# Editing a nanobody against a thioredoxin family protein

This site on a thioredoxin family protein from Nocardioides humi posed a mixed chemical problem. A binder had to cover small and branched nonpolar side chains on strands and a helix, while satisfying exposed backbone groups and accommodating nearby arginines. All structures and effects described here were computed, not measured in the laboratory.

Target: MSRGVRSATDRDFADLVLGAATPVLVCFHRGAPAADELDVLARDLPWLTCVRIDMDRWPRTAASYRVTEAPTLVLFQRGAPVLTLAAGQQPTLVRRTVEALAPRP

Starting nanobody: QVKLQQSGGGLVQPGGSLRLSCAASESPSGFLNSGWYRQAPGNQRELVATIFRSGVTVYADSVKGRFTISRDNAKNTVYLQMNNLEPGDTAVYYCNLQARIYSSATADYWGQGTQVTVSS

The predicted pose of the binder on its target:
């Protein structure tokens, strides 16, 4: 289990994501989180902060970013979204895309 | 209001080439990236290639070395050159433009889709 994946709520999203010193990859999900795909990314890209948030429990954050489908991945840099991907893409493609925008320091 | 108009596509034999075009009615102020997705029957829509505002490109493994994405900023048009086409490339291809909007959300704009069929 990756230590790098945090679960966010409507109350702490700003601190975890908008306040982060690193790029943040957020997975908006419904119900049980998708299996280990985000955990694999957190392990493979240790400079990246990875966060998940349940859209059903915490709908205000999803609404603020106009995320309507689950699962959806959003990459944040310096508090702003820079990429949104529907889940279901091949993990290596997701990784390569994130690395292109958020390279190893 | 950004509108995307696709052109190109069609029926081609294995090993053949096609060039897809996607013209945007305007360049949105919050432009982030533009790219191509494809969807075969029974499959999820998958990302094929992306070009970012910076000019950096990313490709799916299945098309690397065969497909090339490019962008003409003066024409607000993104292109996909598809070479050495294989039957597995058969799909509806959709262009996408992603931009940040006034509320810090992202918005996706999609072209209408064009069929590419690779068949002997």
């Amino acid at each position: 289990m990756s230590r790098g994946v945090r679960s966010a709520t409507d109350r702490d999203f700003a601190d975890l994501v908008l306040g982060a010193a690193t790029p943040v990859l957020v997975c908006f999900h419904r119900g049980a989180p998708a299996a280990d795909e985000l955990d694999v990314l957190a392990r493979d890209l240790p400079w990246l902060t990875c966060v998940r948030i349940d859209m059903d429990r915490w709908p205000r954050t999803a609404a603020s970013y106009r995320v309507t489908e689950a699962p959806t991945l959003v990459l944040f840099q310096r508090g702003a979204p820079v990429l949104t991907l529907a889940a279901g893409q091949q993990p290596t493609l997701v990784r390569r895309t994130v690395e292109a925008l958020a390279p190893r320091p | 209001q950004v509108k995307l108009q696709q052109s190109g596509g069609g029926l081609v034999q294995p090993g053949g080439s096609l060039r897809l075009s996607c013209a945007a009615s305007e360049s949105p102020s919050g432009f982030l990236n533009s790219g191509w997705y494809r969807q075969a029957p029974g499959n999820q829509r998958e990302l094929v290639a992306t070009i970012f505002r910076s000019g950096v490109t990313v490709y799916a493994d299945s098309v690397k070395g065969r497909f090339t994405i490019s962008r003409d900023n003066a024409k607000n048009t993104v292109y996909l050159q598809m070479n050495n086409l294989e039957p597995g490339d058969t799909a509806v291809y959709y262009c996408n433009l992603q931009a940040r909007i006034y509320s810090s959300a992202t918005a996706d704009y999609w072209g209408q889709g064009t069929q590419v069929t690779v068949s002997s």

Each design was built on and compared with the template, the best design up to that point. Numbering is sequential along each chain rather than by an antibody scheme, and residues are the binder's unless assigned to the target.

## Design 1: phenylalanine in place of Val58, histidine in place of Tyr102

Val58 in CDR2 lay against target Arg96 and Thr97, and Tyr102 in CDR3 hydrogen-bonded to target Arg66. Predicted affinity decreased sharply. No reliable binding arrangement emerged, and neither edit could be singled out.

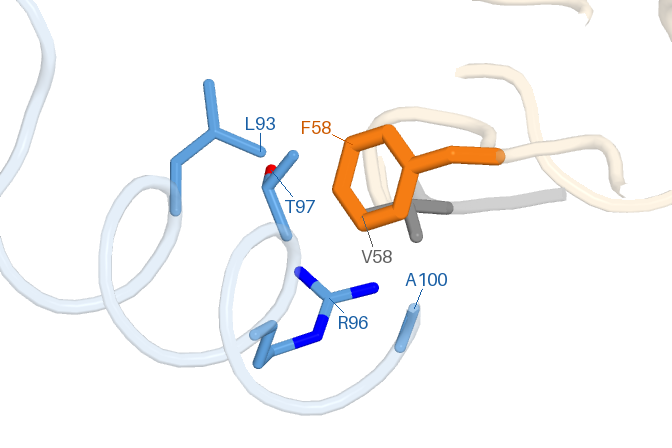
Phenylalanine (orange) in place of Val58 (gray), with target Leu93, Arg96, Thr97 and Ala100 in blue. The close-ups each come from a single predicted structure, whose polar contacts are dashed; the text follows the consensus of the predictions, so the two can differ.

## Design 2: asparagine in place of Gln98, isoleucine in place of Thr106

In CDR3, Gln98 touched target Thr84 and hydrogen-bonded to its backbone, while Thr106 met target Pro81 and hydrogen-bonded to target Thr84. The predicted effect was strongly negative on this template, with a complex too uncertain to show why.

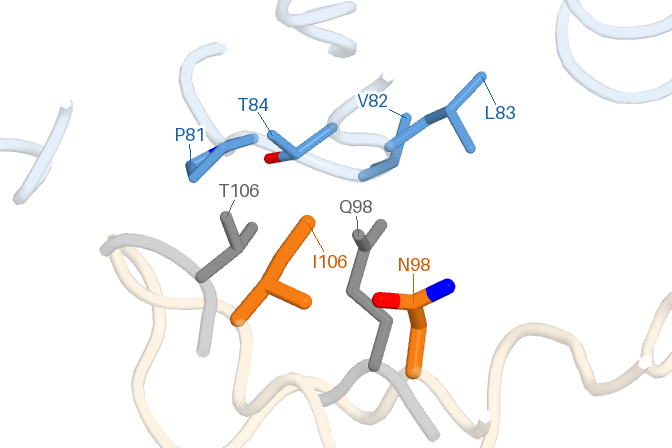
Asparagine in place of Gln98 and isoleucine in place of Thr106, with target Pro81 through Thr84.

## Design 3: tryptophan in place of Leu32, serine in place of Tyr102

Leu32 in CDR1 rested on target Val82, and Tyr102 hydrogen-bonded to target Arg66. The pair was expected to hurt greatly, and the nanobody could not be placed reliably. Added bulk or a lost hydrogen bond may have been responsible.

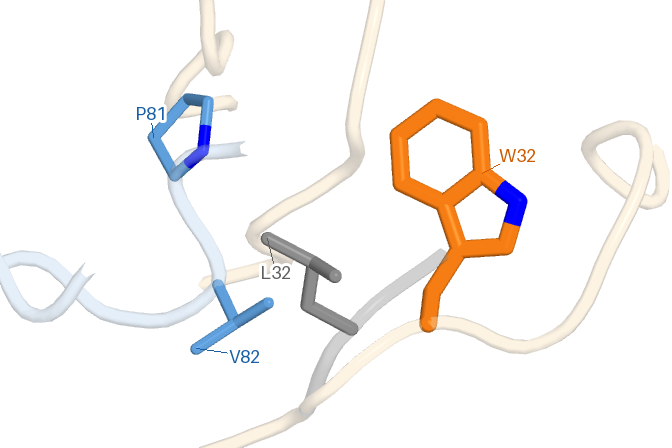
Tryptophan in place of Leu32, with target Pro81 and Val82.

## Design 4: phenylalanine in place of Asp108

Asp108 in CDR3 had no consistent partner on the target. With this edit alone, predicted affinity was far lower. No dependable contacts were available to explain the loss.

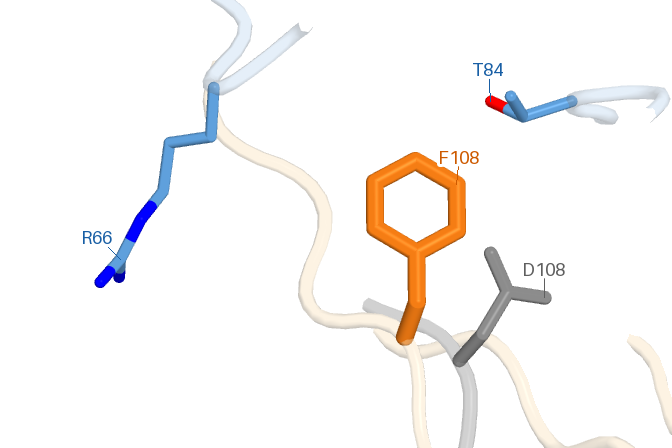
Phenylalanine in place of Asp108, with target Arg66 and Thr84.

## Design 5: lysine in place of Arg100

Arg100 in CDR3 hydrogen-bonded to the backbone of target Pro81. Predicted affinity decreased steeply, and the binding geometry became uncertain. Because lysine kept the charge, arginine's reach or its broad hydrogen-bonding group probably mattered.

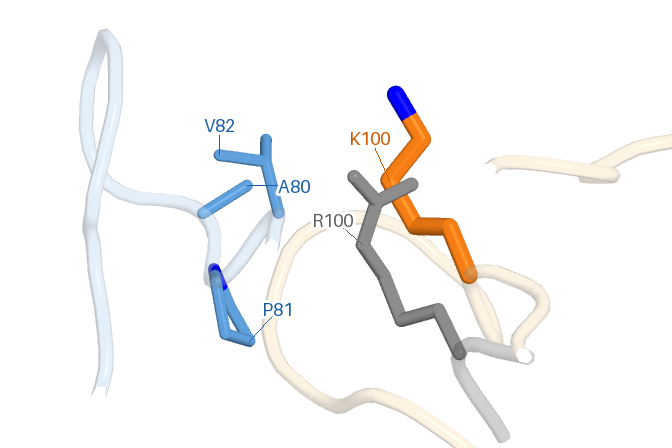
Lysine in place of Arg100, with target Ala80, Pro81 and Val82.

## Design 6: alanine in place of Ser104, isoleucine in place of Thr106

Ser104 in CDR3 grazed target Tyr65 and Pro81, while Thr106 touched target Pro81 and hydrogen-bonded to target Thr84. Predicted affinity increased, and this design became the template.

Ala104 remained peripheral. Ile106 gave up the hydrogen bond but lay along target Pro81, Val82, Leu83 and Thr84. Broader nonpolar coverage plausibly outweighed a new approach of binder Lys64 to the similarly charged target Arg96, although neither edit was tested alone.

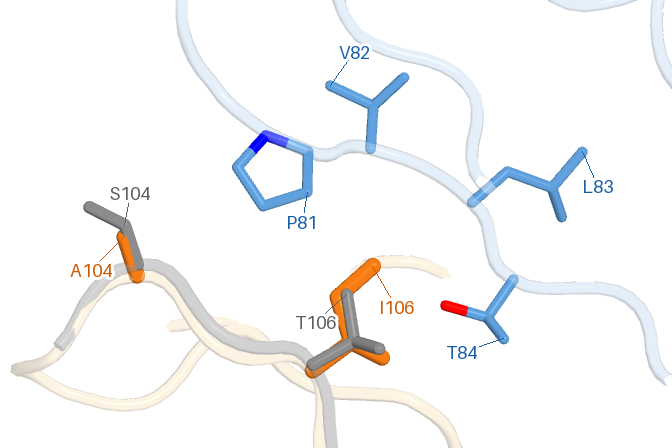
Alanine in place of Ser104 and isoleucine in place of Thr106, with target Pro81 through Thr84.

## Design 7: isoleucine in place of Leu32

Leu32 sat against target Val82. The predicted effect of its isomer was negative. Ile32 only brushed target Pro81 and Val82, suggesting that branching nearer the backbone fitted less well. Elsewhere, Phe52 traded target Ala100 for target Leu83, and Asp61 gained a hydrogen bond to target Thr92.

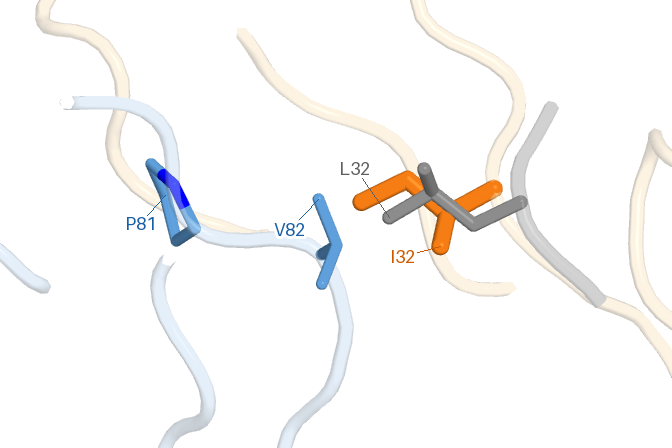
Isoleucine in place of Leu32, with target Pro81 and Val82.

## Design 8: aspartate in place of Val58, phenylalanine in place of Tyr59

In CDR2, Val58 contacted target Thr97, and Tyr59 hydrogen-bonded through its backbone to target Arg96. Predicted affinity was much lower, and no trustworthy complex resulted. Burying a charge against the helix may have been costly, but the edits were not separated.

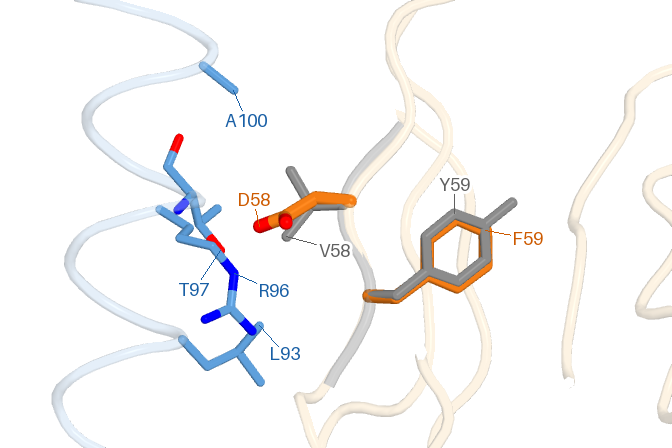
Aspartate in place of Val58 and phenylalanine in place of Tyr59, overlaid on the template's pose, with target Leu93, Arg96, Thr97 and Ala100.

## Design 9: isoleucine in place of Val58, threonine in place of Ser103

Val58 touched target Thr97, while Ser103 in CDR3 skimmed target Ser64 and Arg66. These edits were expected to hurt. Ile58 additionally reached target Ala100, and Thr103 grazed only target Ser64. Phe52 lost contact with target Ala100, and Arg45 lost its backbone hydrogen bond to target Gln89. The larger Ile58 may have displaced its neighbor.

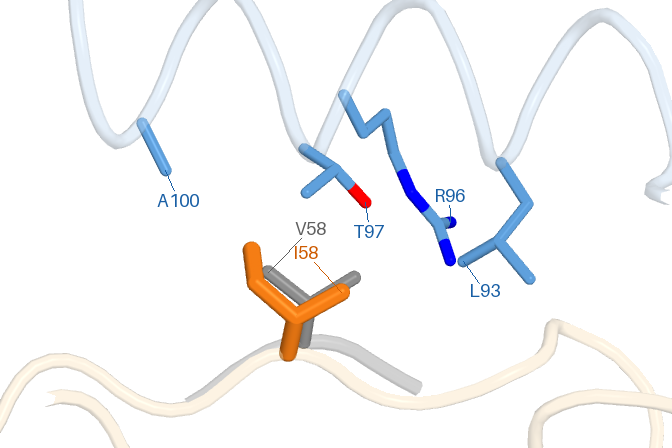
Isoleucine in place of Val58, with target Leu93, Arg96, Thr97 and Ala100.

## Design 10: tryptophan in place of Gln98, glutamine in place of Ser103

Gln98 hydrogen-bonded to the backbone of target Thr84, and Ser103 lightly touched target Ser64 and Arg66. The predicted effect was strongly negative, leaving the nanobody's placement unresolved. Tryptophan may have been too bulky for this polar contact, though glutamine could have contributed.

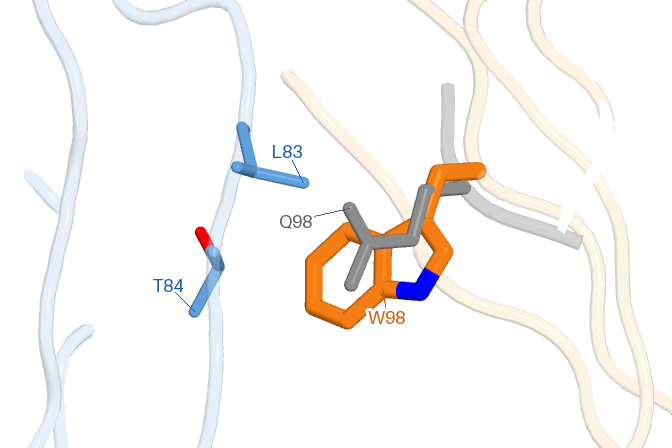
Tryptophan in place of Gln98, overlaid on the template's pose, with target Leu83 and Thr84.

## Design 11: asparagine in place of Ser103

Ser103 made only glancing contact with target Ser64 and Arg66. Predicted affinity was essentially unchanged, and the template was retained. Asn103 found no lasting partner, consistent with a peripheral position, while Asp61 gained a hydrogen bond to target Thr92.

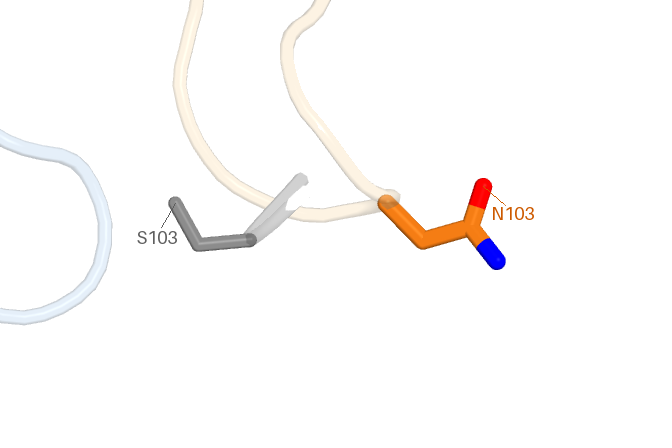
Asparagine in place of Ser103, with the template overlaid on the new pose and no target residue near enough to draw.

## Design 12: leucine in place of Phe52

Phe52 in CDR2 leaned on target Ala100 and Leu101. Predicted affinity increased greatly, making this design the template.

Leu52 kept the same partners. In the framework, Asp61 gained hydrogen bonds to target Gln90 and Thr92, and Ser62 bonded to target Gln90. The smaller side chain probably preserved nonpolar contact while letting the nanobody settle more favorably along the helix.

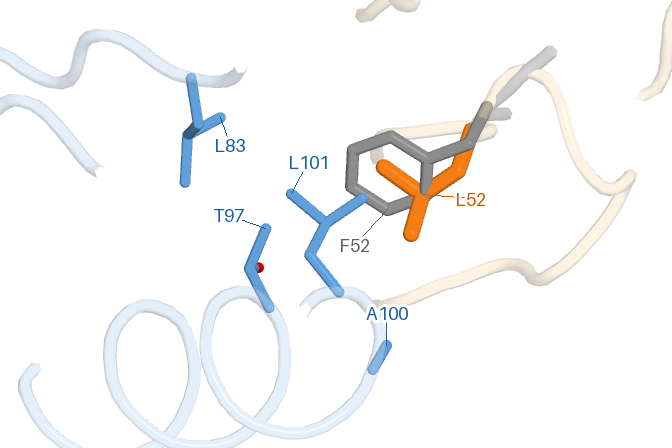
Leucine in place of Phe52, with target Leu83, Thr97, Ala100 and Leu101.

## Design 13: asparagine in place of Gln98, phenylalanine in place of Asp108

Gln98 hydrogen-bonded to the backbone of target Thr84, whereas Asp108 lacked a regular target contact. The pair was expected to help and was carried forward.

Asn98 kept the bond and also pressed against target Thr84, while Phe108 covered target Val67, Thr72 and Thr84. Leu32 reached target Pro81, and Asn33 engaged target Leu83 and Thr84. Leu52 left target Ala100, and backbone hydrogen bonds to target Gln89 and Gln90 disappeared.

The shorter amide may have drawn the strand close enough for the ring to seat. Both edits had appeared in unfavorable designs (2 and 4), so their value apparently depended on each other or on the intervening edits.

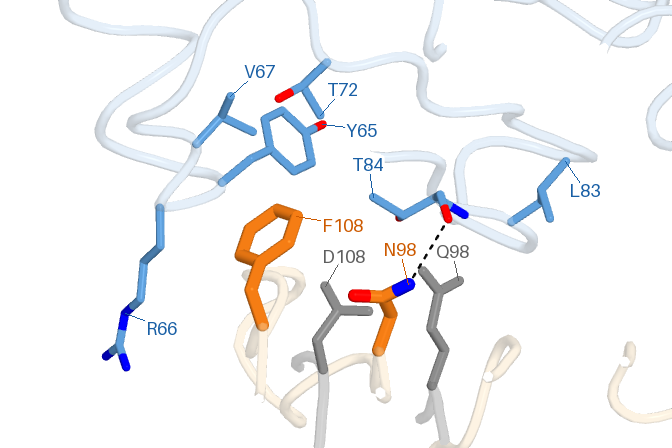
Asparagine in place of Gln98 and phenylalanine in place of Asp108, with target residues including Val67, Thr72 and Thr84.

## Design 14: leucine in place of Ile106, tyrosine in place of Phe108

Ile106 now contacted target Val74 and Pro81 and paired backbones with target Tyr65. Phe108 covered target Val67, Thr72 and Thr84. The predicted effect was about neutral, so the template stood.

Leu106 reproduced the old contacts, while Tyr108 lost target Val67 but hydrogen-bonded to target Thr84. Leu47 gained target Leu85, while Leu32, Arg45 and Leu47 lost other contacts. Gains and losses may have balanced.

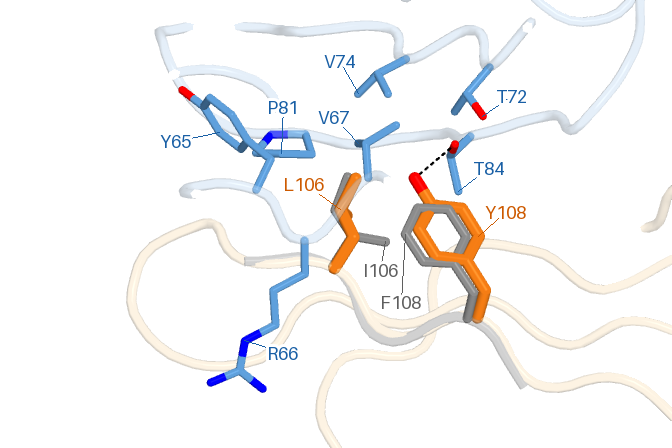
Leucine in place of Ile106 and tyrosine in place of Phe108, with target residues including Tyr65, Val67, Val74 and Thr84.

## Design 15: leucine in place of Ile101

Ile101 in CDR3 lay against target Arg66. Predicted affinity stayed about level, and the edit was not kept. Leu101 only grazed that arginine, suggesting that close contact there contributed little.

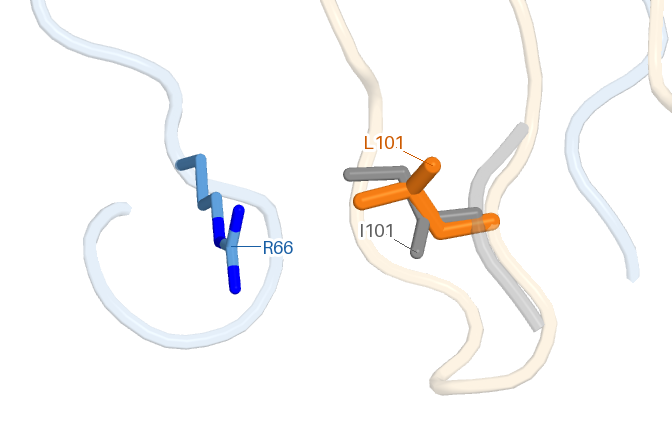
Leucine in place of Ile101, with target Arg66.

## Design 16: serine in place of Leu32

Leu32 covered target Pro81 and Val82. With serine, predicted affinity was far lower. Ser32 scarcely reached target Val82 and Thr84. Arg45 lost its salt bridge to target Glu69 and its hydrogen bond to target Ala87, and Leu47 switched its backbone bond from target Gly88 to target Gln89. A small polar side chain probably left the nonpolar patch uncovered.

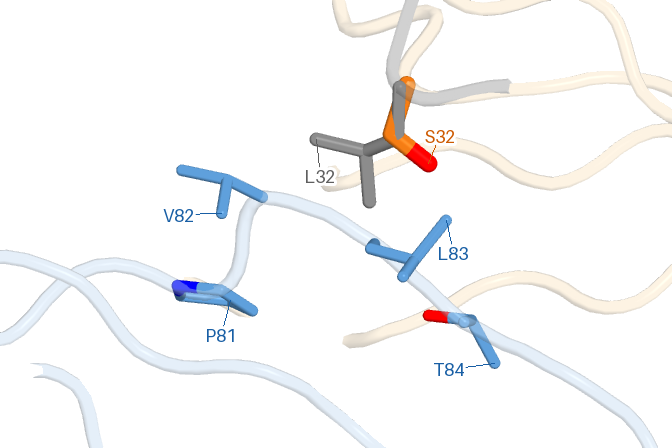
Serine in place of Leu32, with target Pro81 through Thr84.

## The resulting nanobody

Design 13 was best overall, with a confidently modelled interface and far higher predicted affinity than the start. Its edits gave Leu52, Asn98, Ala104, Ile106 and Phe108.

Final nanobody: QVKLQQSGGGLVQPGGSLRLSCAASESPSGFLNSGWYRQAPGNQRELVATILRSGVTVYADSVKGRFTISRDNAKNTVYLQMNNLEPGDTAVYYCNLNARIYSAAIAFYWGQGTQVTVSS

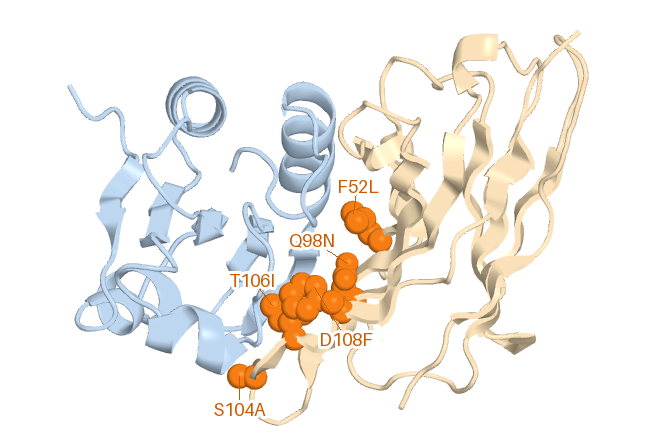
The final complex, with the target pale blue, the binder pale orange and side chains that differ from the start as orange spheres.

## What the predictions favored

Along the target strand from Pro81 to Thr84, the predictions favored nonpolar cover combined with hydrogen bonds to the backbone. This meant leucine at binder position 32, arginine at 100, isoleucine or leucine at 106, and asparagine at 98 together with an aromatic ring at 108. Against the target helix, they favored modest aliphatic side chains, Leu52 and Val58. Framework residues Arg45 and Asp61, never edited, supplied salt bridges to target Glu69 and Arg96, while binder positions 101 and 103 each tolerated a conservative single edit.

The predictions argued against reshaping Leu32, lysine at 100, phenylalanine at 52, and adding the ring at 108 alone to the starting nanobody. Less certainly, because the edits came in pairs, they disfavored bulk or charge at 58, tryptophan at 98 and replacement of Tyr102.